Target, elongation factor 1-delta (possibly a single domain of it): MLISPVSSQAVTVQSVKVENGGDDDDDMDLFGSDEEEDEEAERLKEERIAAYAAKKSKKPALIAKSSILLDVKPWDDETDMSKLEECVRSVVADGLLWGQSKLVPVGYGIKKLQIGCVVEDDKVGTDLLEEEITKFEDYVQSVDVAAFNKI

Starting design, an 88-residue minibinder: GVEELVKRMIKEMFEALIERAIELRKIEDKEERRRGLKEKSDIEMFALHKFVKSIDDPEERKRAIKEVKKFRRKEKKLIRILLKILDR

Here is the predicted structure of the unmutated complex.
Amino acid sequence: MLISPVSSQAVTVQSVKVENGGDDDDDMDLFGSDEEEDEEAERLKEERIAAYAAKKSKKPALIAKSSILLDVKPWDDETDMSKLEECVRSVVADGLLWGQSKLVPVGYGIKKLQIGCVVEDDKVGTDLLEEEITKFEDYVQSVDVAAFNKI
Amino acid sequence: GVEELVKRMIKEMFEALIERAIELRKIEDKEERRRGLKEKSDIEMFALHKFVKSIDDPEERKRAIKEVKKFRRKEKKLIRILLKILDR
Repeated sequence: MLISPVSSQAVTVQSVKVENGGDDDDDMDLFGSDEEEDEEAERLKEERIAAYAAKKSKKPALIAKSSILLDVKPWDDETDMSKLEECVRSVVADGLLWGQSKLVPVGYGIKKLQIGCVVEDDKVGTDLLEEEITKFEDYVQSVDVAAFNKI
Repeated sequence: GVEELVKRMIKEMFEALIERAIELRKIEDKEERRRGLKEKSDIEMFALHKFVKSIDDPEERKRAIKEVKKFRRKEKKLIRILLKILDR
């Protein structure tokens, strides 16, 4: 009996808290973090840690800047990576400068876009970049910070 | 139908991610744990997306793709929570 060969990769229904109800919102509501303060609190916490580290460096910088390397992954091997890069570079914010990029293989015939940028720390955070880039849902599956360095 | 199958696949991916997090508990390096969990998520998401793109009926395919994208947004938040738990 072949009920669903597609589910062969994850037939682990032992802890099924995520019963059918709420395929739209309820089964993910365990951590419905998008409706609560978790998301905002996390962002604020990260900003505070970065500010503390800059203060501890004792470098009197007129404008604090950081170099960020992002990994932007497509949905599949058919995704137009040139268009994906165009989408990423279309994100504009005061204090944001895009730099060089390259395509890096990640397996399964899929490549990720690895792109650098320089940001002014008090104007542009990594959360903003991730949120704006992931809005291009037709091209972008995920965005991750590959490197983050104070300049 | 297809909608129900996609929901079942999503549920199985959610459970598999939790199981992977449990496995990663044995790894001391924080960045290695983070990478392992994200790799598991990315690999399974590629497979799920490839499956829903193969759906013949255009309207079912469109709805399924939308569901996958919605799940990805929620999964990213789940991964952050799981990593916080692992780091404690």

The target site combined a strand surface (including K73, V106, I110, Q141, S142 and D144), loops bearing aromatic W75 and Y108 and acidic D76, E78, E137 and D138, and the helical residues E130 and T134. The starting binder met it with helices 2 and 3, placing its I43, M45 and F46 against largely nonpolar groups and its lysines and arginines near the acids. All structures and binding outcomes described here came from computation, not experiment. Each variant was built on and compared with the reference, the best design up to that point.

## Variant 1: K38N

Binder K38, on helix 2, lay against target D144 and formed a salt bridge with it. The K38N variant was predicted to bind better than the starting design and became the reference. N38 only grazed D144, and the pose shifted. That salt bridge appeared dispensable, although the contacts did not explain the gain.

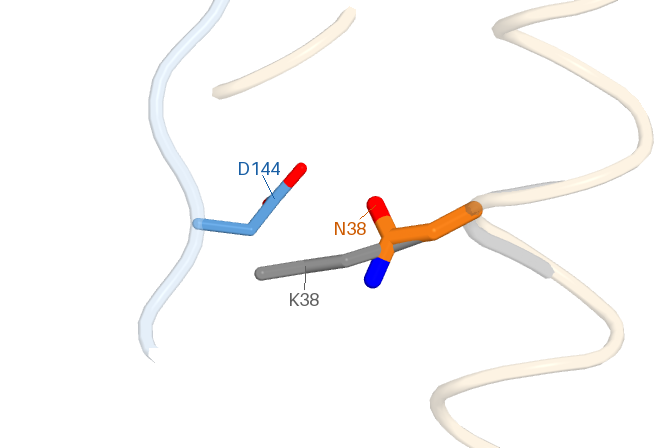
K38N beside target D144, with the old side chain gray, the new one orange and the target blue. Here and below, any dashes link polar atoms that lie close in one sampled model; the description keeps to bonds found in a majority of the models.

## Variant 2: R73V

In the reference, binder R73 on helix 3 hydrogen-bonded to the backbone of target T134 and V140. The change to valine was computed to be destabilizing for binding. V73 made no lasting contact, though binder F46 gained packing against target W75. Valine probably lacked the reach and hydrogen-bond donors to replace arginine.

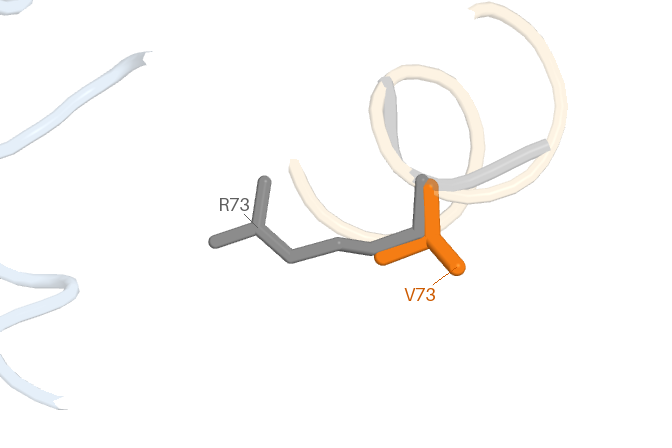
R73V, with no target residue near enough to be drawn.

## Variant 3: F46R and E60L

Binder F46, on helix 2, rested against target K73, I110 and Q141, while binder E60, on helix 3, had no persistent target partner. With F46R and E60L together, the modelled interaction was disfavoured. R46 kept only I110, and L60 stayed out of contact. In the shifted pose, binder M45 and H49 lost packing against target Q141 and D76, respectively, while binder V68 met target W75. Replacing a ring with a charge in a partly nonpolar patch was a plausible cause, but neither change was tested alone.

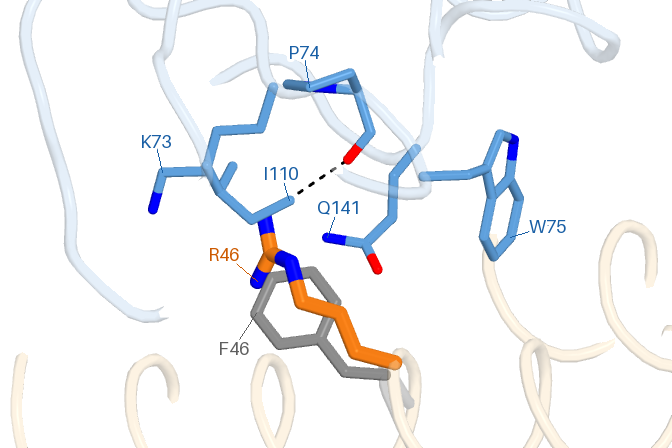
F46R among target K73, P74, W75, I110 and Q141.

## Variant 4: D42H

Binder D42, on helix 2, packed and formed a salt bridge with target K73, close to the like charge of target D144. In the prediction, D42H looked like a far worse binder than the reference. H42 still touched K73, but the pose shifted and binder R72 lost its hydrogen bond to target Q141. Histidine probably offered too little in exchange for the salt bridge.

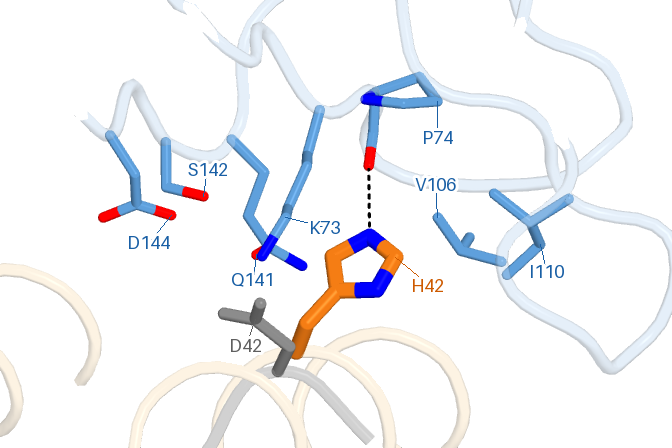
D42H with nearby target residues, including K73, Q141 and D144.

## Variant 5: D42P

The same aspartate, partner of target K73, was changed to proline. This was predicted to be strongly destabilizing for binding. No reliable pose emerged, so contacts could not be assigned. Besides removing the charge, proline may have distorted helix 2, since it lacks a backbone amide hydrogen.

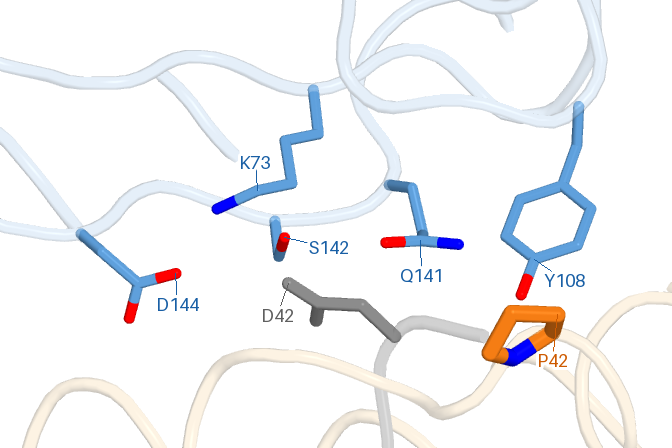
D42P overlaid on the reference pose, with target K73, Y108, Q141, S142 and D144.

## Variant 6: K53I

Binder K53, on helix 2, formed salt bridges with target D76 and E78. With isoleucine there, interaction with the target was predicted to be disfavoured. I53 merely brushed D76, suggesting that this acidic loop was better served by a positive charge.

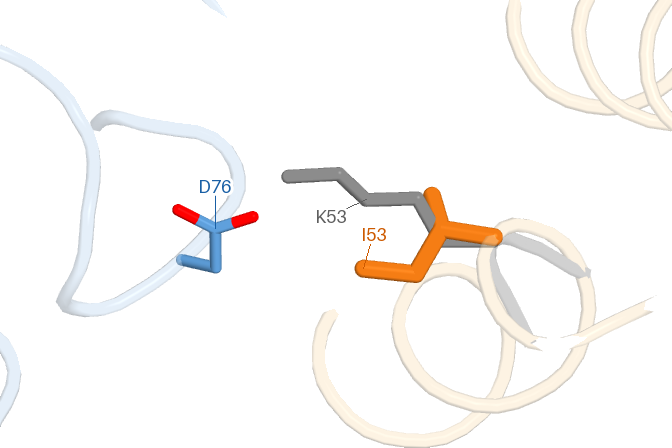
K53I beside target D76.

## Variant 7: H49Y

Binder H49, on helix 2, lay against target W75 and D76. The H49Y variant was modelled as a better binder and became the reference, carrying K38N with it. Y49 had the same partners, so the gain may have come from its larger ring fitting the loop more closely.

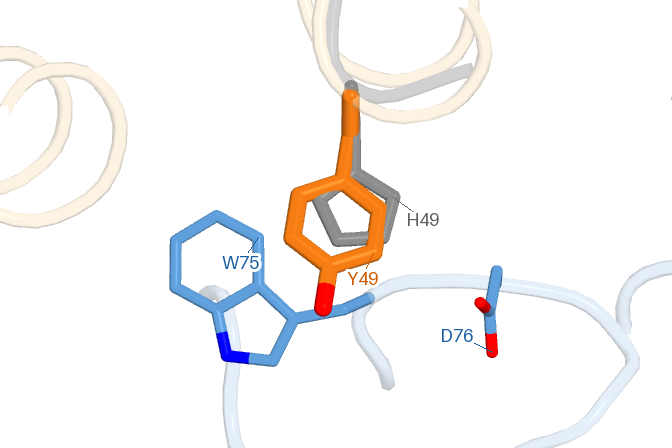
H49Y beside target W75 and D76.

## Variant 8: R72K

Binder R72, on helix 3, packed against target W75 and Q141 and hydrogen-bonded to Q141. The computed effect of R72K on binding was destabilizing. K72 kept those contacts and also touched target S142, but the pose shifted and binder K76 lost its packing there. Lysine preserved the charge, so arginine's length or flat guanidinium group probably mattered.

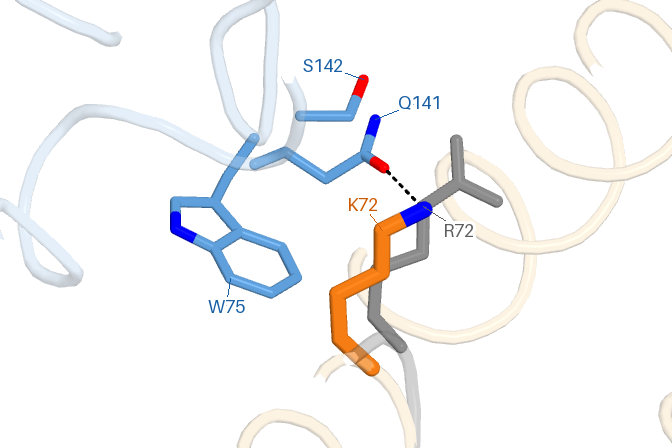
R72K with target W75, Q141 and S142.

## Variant 9: Y49W

Binder Y49, resting on target W75 and D76, was enlarged to tryptophan. Under this change, the predicted interaction was disfavoured. W49 retained the packing and added a hydrogen bond to D76, but the pose moved, separating binder F46 from target V106 and breaking the salt bridge from binder K53 to target E78. The bulkier ring seemed to fit at its neighbours' expense.

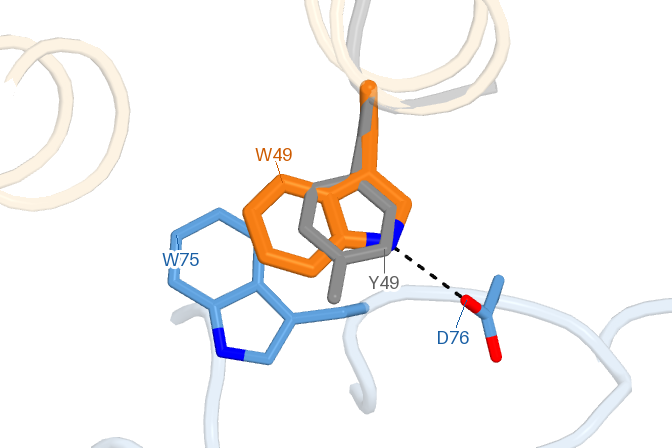
Y49W beside target W75 and D76.

## Variant 10: R73M

In the current reference, binder R73 made only glancing contact with target E137. The R73M variant looked like a worse binder in the model. M73 found no stable partner, and as the pose shifted, binder F46 exchanged target V106 for W75. Direct contacts explained little, but methionine, like valine, removed a charge that may have complemented the acidic surface nearby.

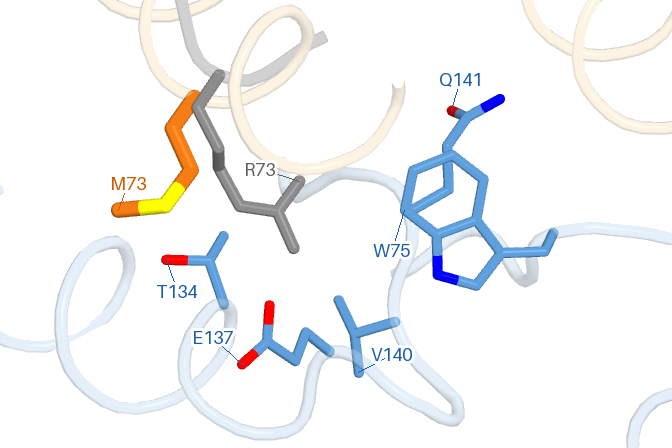
R73M with target W75, T134, E137, V140 and Q141.

## Variant 11: K53I alongside Y49

K53I was repeated on the reference containing Y49, where binder K53 still paired with target D76 and E78. The change was again predicted to destabilize binding. I53 scarcely reached D76 and the pose shifted, consistent with a continued need for the salt bridges.

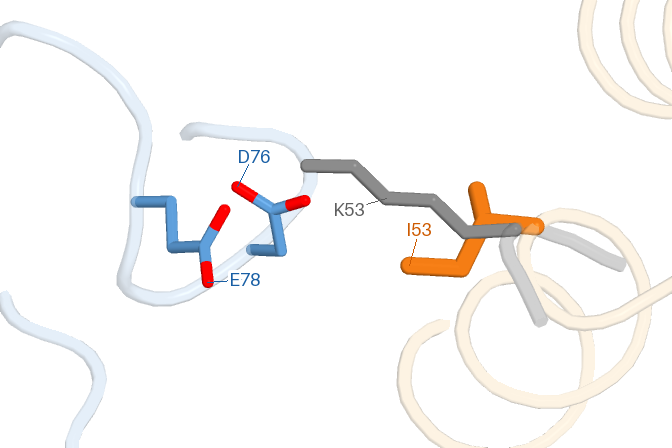
K53I near target D76 and E78.

## Variant 12: D42F

Binder D42, still salt-bridged to target K73 and near target D144, was changed to phenylalanine. The computed interaction was essentially unaffected, and the reference was kept. The binder adopted a different pose, with F42 against target K73, V106, I110 and Q141. This broader packing may have offset the lost salt bridge.

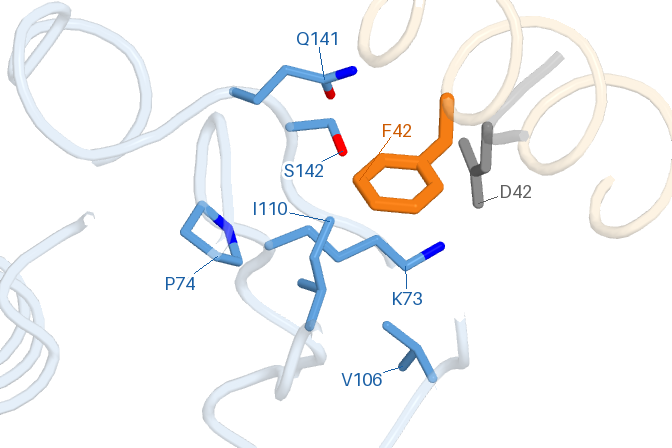
D42F among target residues including K73, V106, I110 and Q141.

## Variant 13: F14R and K50R

Binder F14 on helix 1 and K50 on helix 2, neither in sustained contact with the target, were both changed to arginine. The variant was predicted to be a better binder, and both changes joined K38N and H49Y in the reference. The pose shifted and R50 hydrogen-bonded to the backbone of target Y108, while R14 remained out of contact. Arginine's longer reach at position 50 offered an explanation, but the two contributions were not separated.

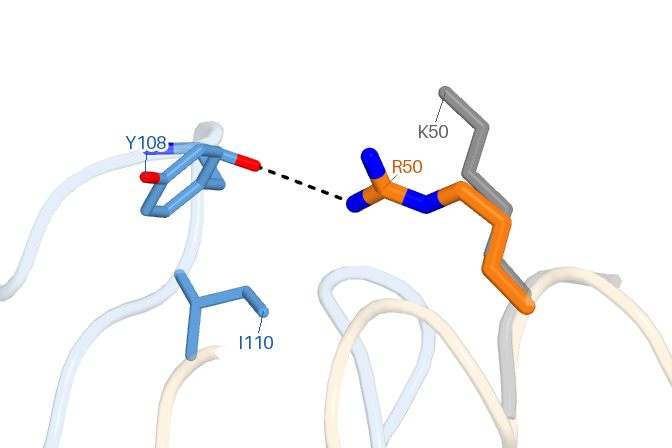
K50R with target Y108 and I110.

## Variant 14: R72K alongside R14 and R50

Binder R72 now lay against target W75 and Q141 and hydrogen-bonded to Q141 and S142. The change to lysine was modelled as destabilizing for binding. K72 lacked the bond to S142, binder F46 lost target Q141, and binder K76 lost target S142 and D144. Arginine again appeared to support contacts beyond its own.

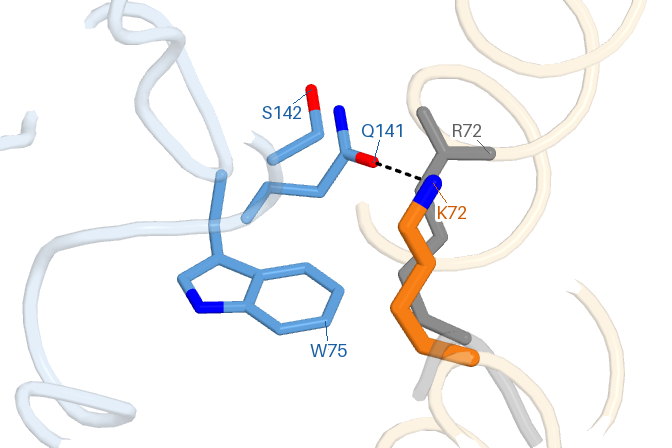
R72K beside target W75, Q141 and S142.

## Variant 15: D42S

Serine replaced binder D42, which paired with target K73 near target D144. Interaction was predicted to be disfavoured. S42 touched K73 without a salt bridge, and although binder N38 gained a hydrogen bond to D144, binder R72 lost its bonds to target Q141 and S142. Any relief of charge repulsion seemed insufficient without the packing that phenylalanine had supplied.

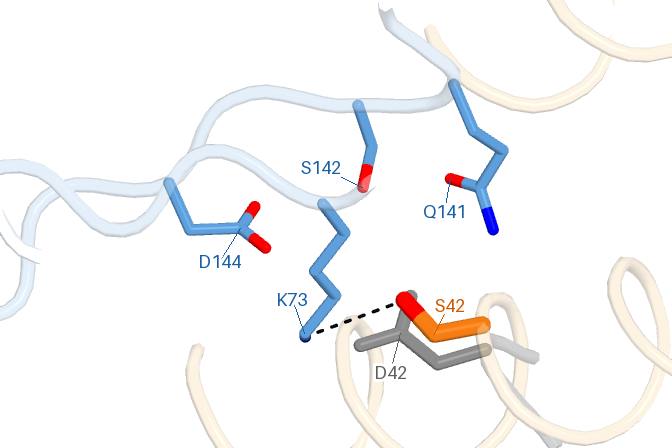
D42S with target K73, Q141, S142 and D144.

## Variant 16: K53R

Binder K53, bridging target D76 and E78, was changed to arginine. In the model, this looked like neither a better nor a worse binder, so lysine stayed. R53 formed a salt bridge with D76 alone, suggesting that a positive charge at this loop mattered more than the exact pairing.

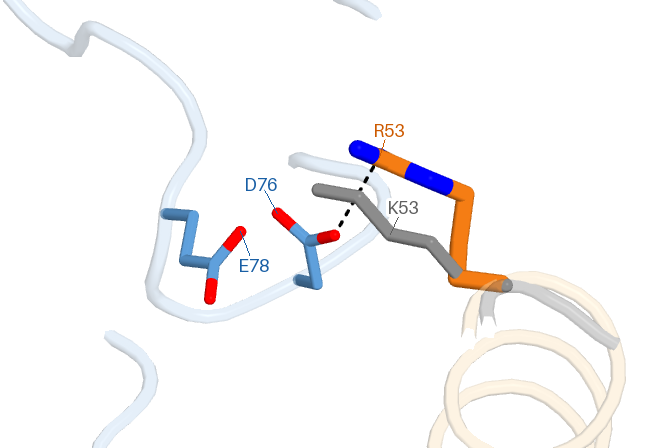
K53R near target D76 and E78.

## Variant 17: Y49V

Binder Y49, packed against target W75 and D76, was changed to valine. The computed effect on binding was strongly destabilizing. V49 reached only W75. Despite new hydrogen bonds from binder N38 and D42, binder K69 and R72 lost theirs to the target's E137 backbone and Q141, respectively. A short, branched side chain probably could not span the loop as the ring had.

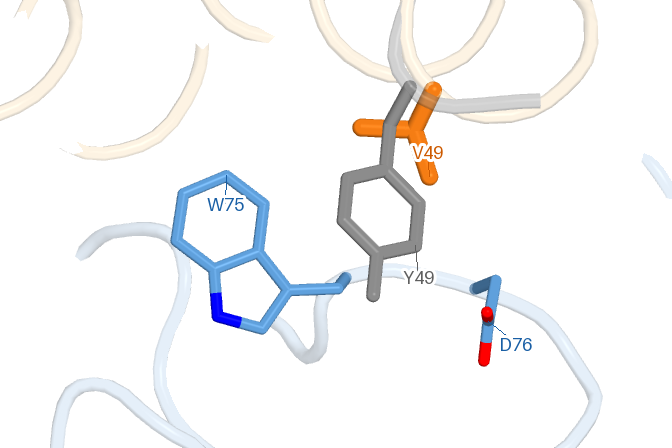
Y49V beside target W75 and D76.

## Variant 18: K53M

Methionine replaced binder K53, the partner of target D76 and E78. The modelled interaction was disfavoured, and M53 held no lasting contact. Because methionine resembles lysine in length and flexibility, the missing charge was the likely cause.

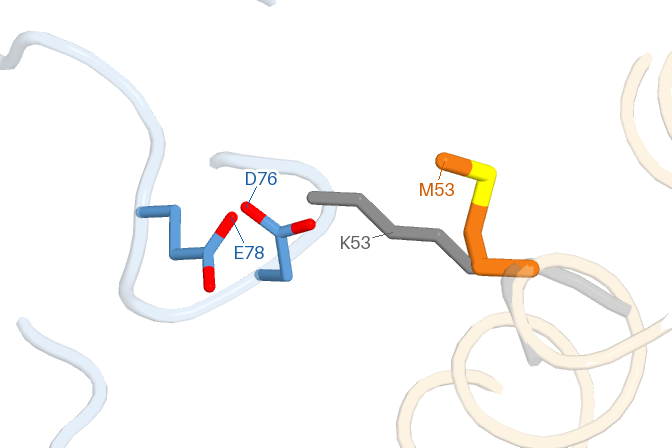
K53M near target D76 and E78.

## Final design

The best design carried F14R, K38N, H49Y and K50R: GVEELVKRMIKEMREALIERAIELRKIEDKEERRRGLNEKSDIEMFALYRFVKSIDDPEERKRAIKEVKKFRRKEKKLIRILLKILDR

It was predicted to bind far better than the starting design, and its interface was modelled with confidence.

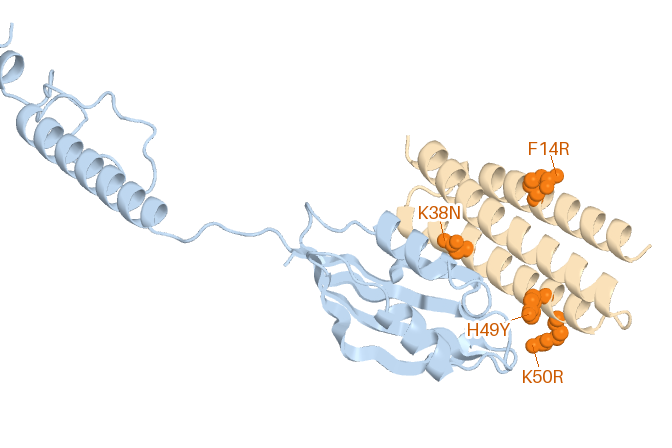
The final complex, with the target pale blue, the binder pale orange and the changed side chains as orange spheres.

## What the target wanted

On binder helix 2, the predictions favoured tyrosine at 49 against target W75 and D76, over histidine, tryptophan and especially valine. They favoured lysine or arginine at 53, facing the acidic loop, and aspartate at 42, paired with target K73, although phenylalanine matched it in a different pose. Binder I43, M45 and F46 supplied nonpolar packing across target W75, V106, Y108 and I110. Asparagine was preferred to lysine at 38, and arginines at 14 and 50 were favoured as a pair, with only R50 reaching the target.

On binder helix 3, the predictions favoured long, basic side chains, specifically arginine at 72 against target W75, Q141 and S142, and arginine over valine or methionine at 73. Binder K69, K76 and R80 paired with target D138, D144 and E130, respectively, but were never varied.

The changes to avoid, by these predictions, were histidine, proline or serine at 42, a much smaller or larger residue at 49, nonpolar residues at 53 or 73, lysine at 72, and F46R combined with E60L.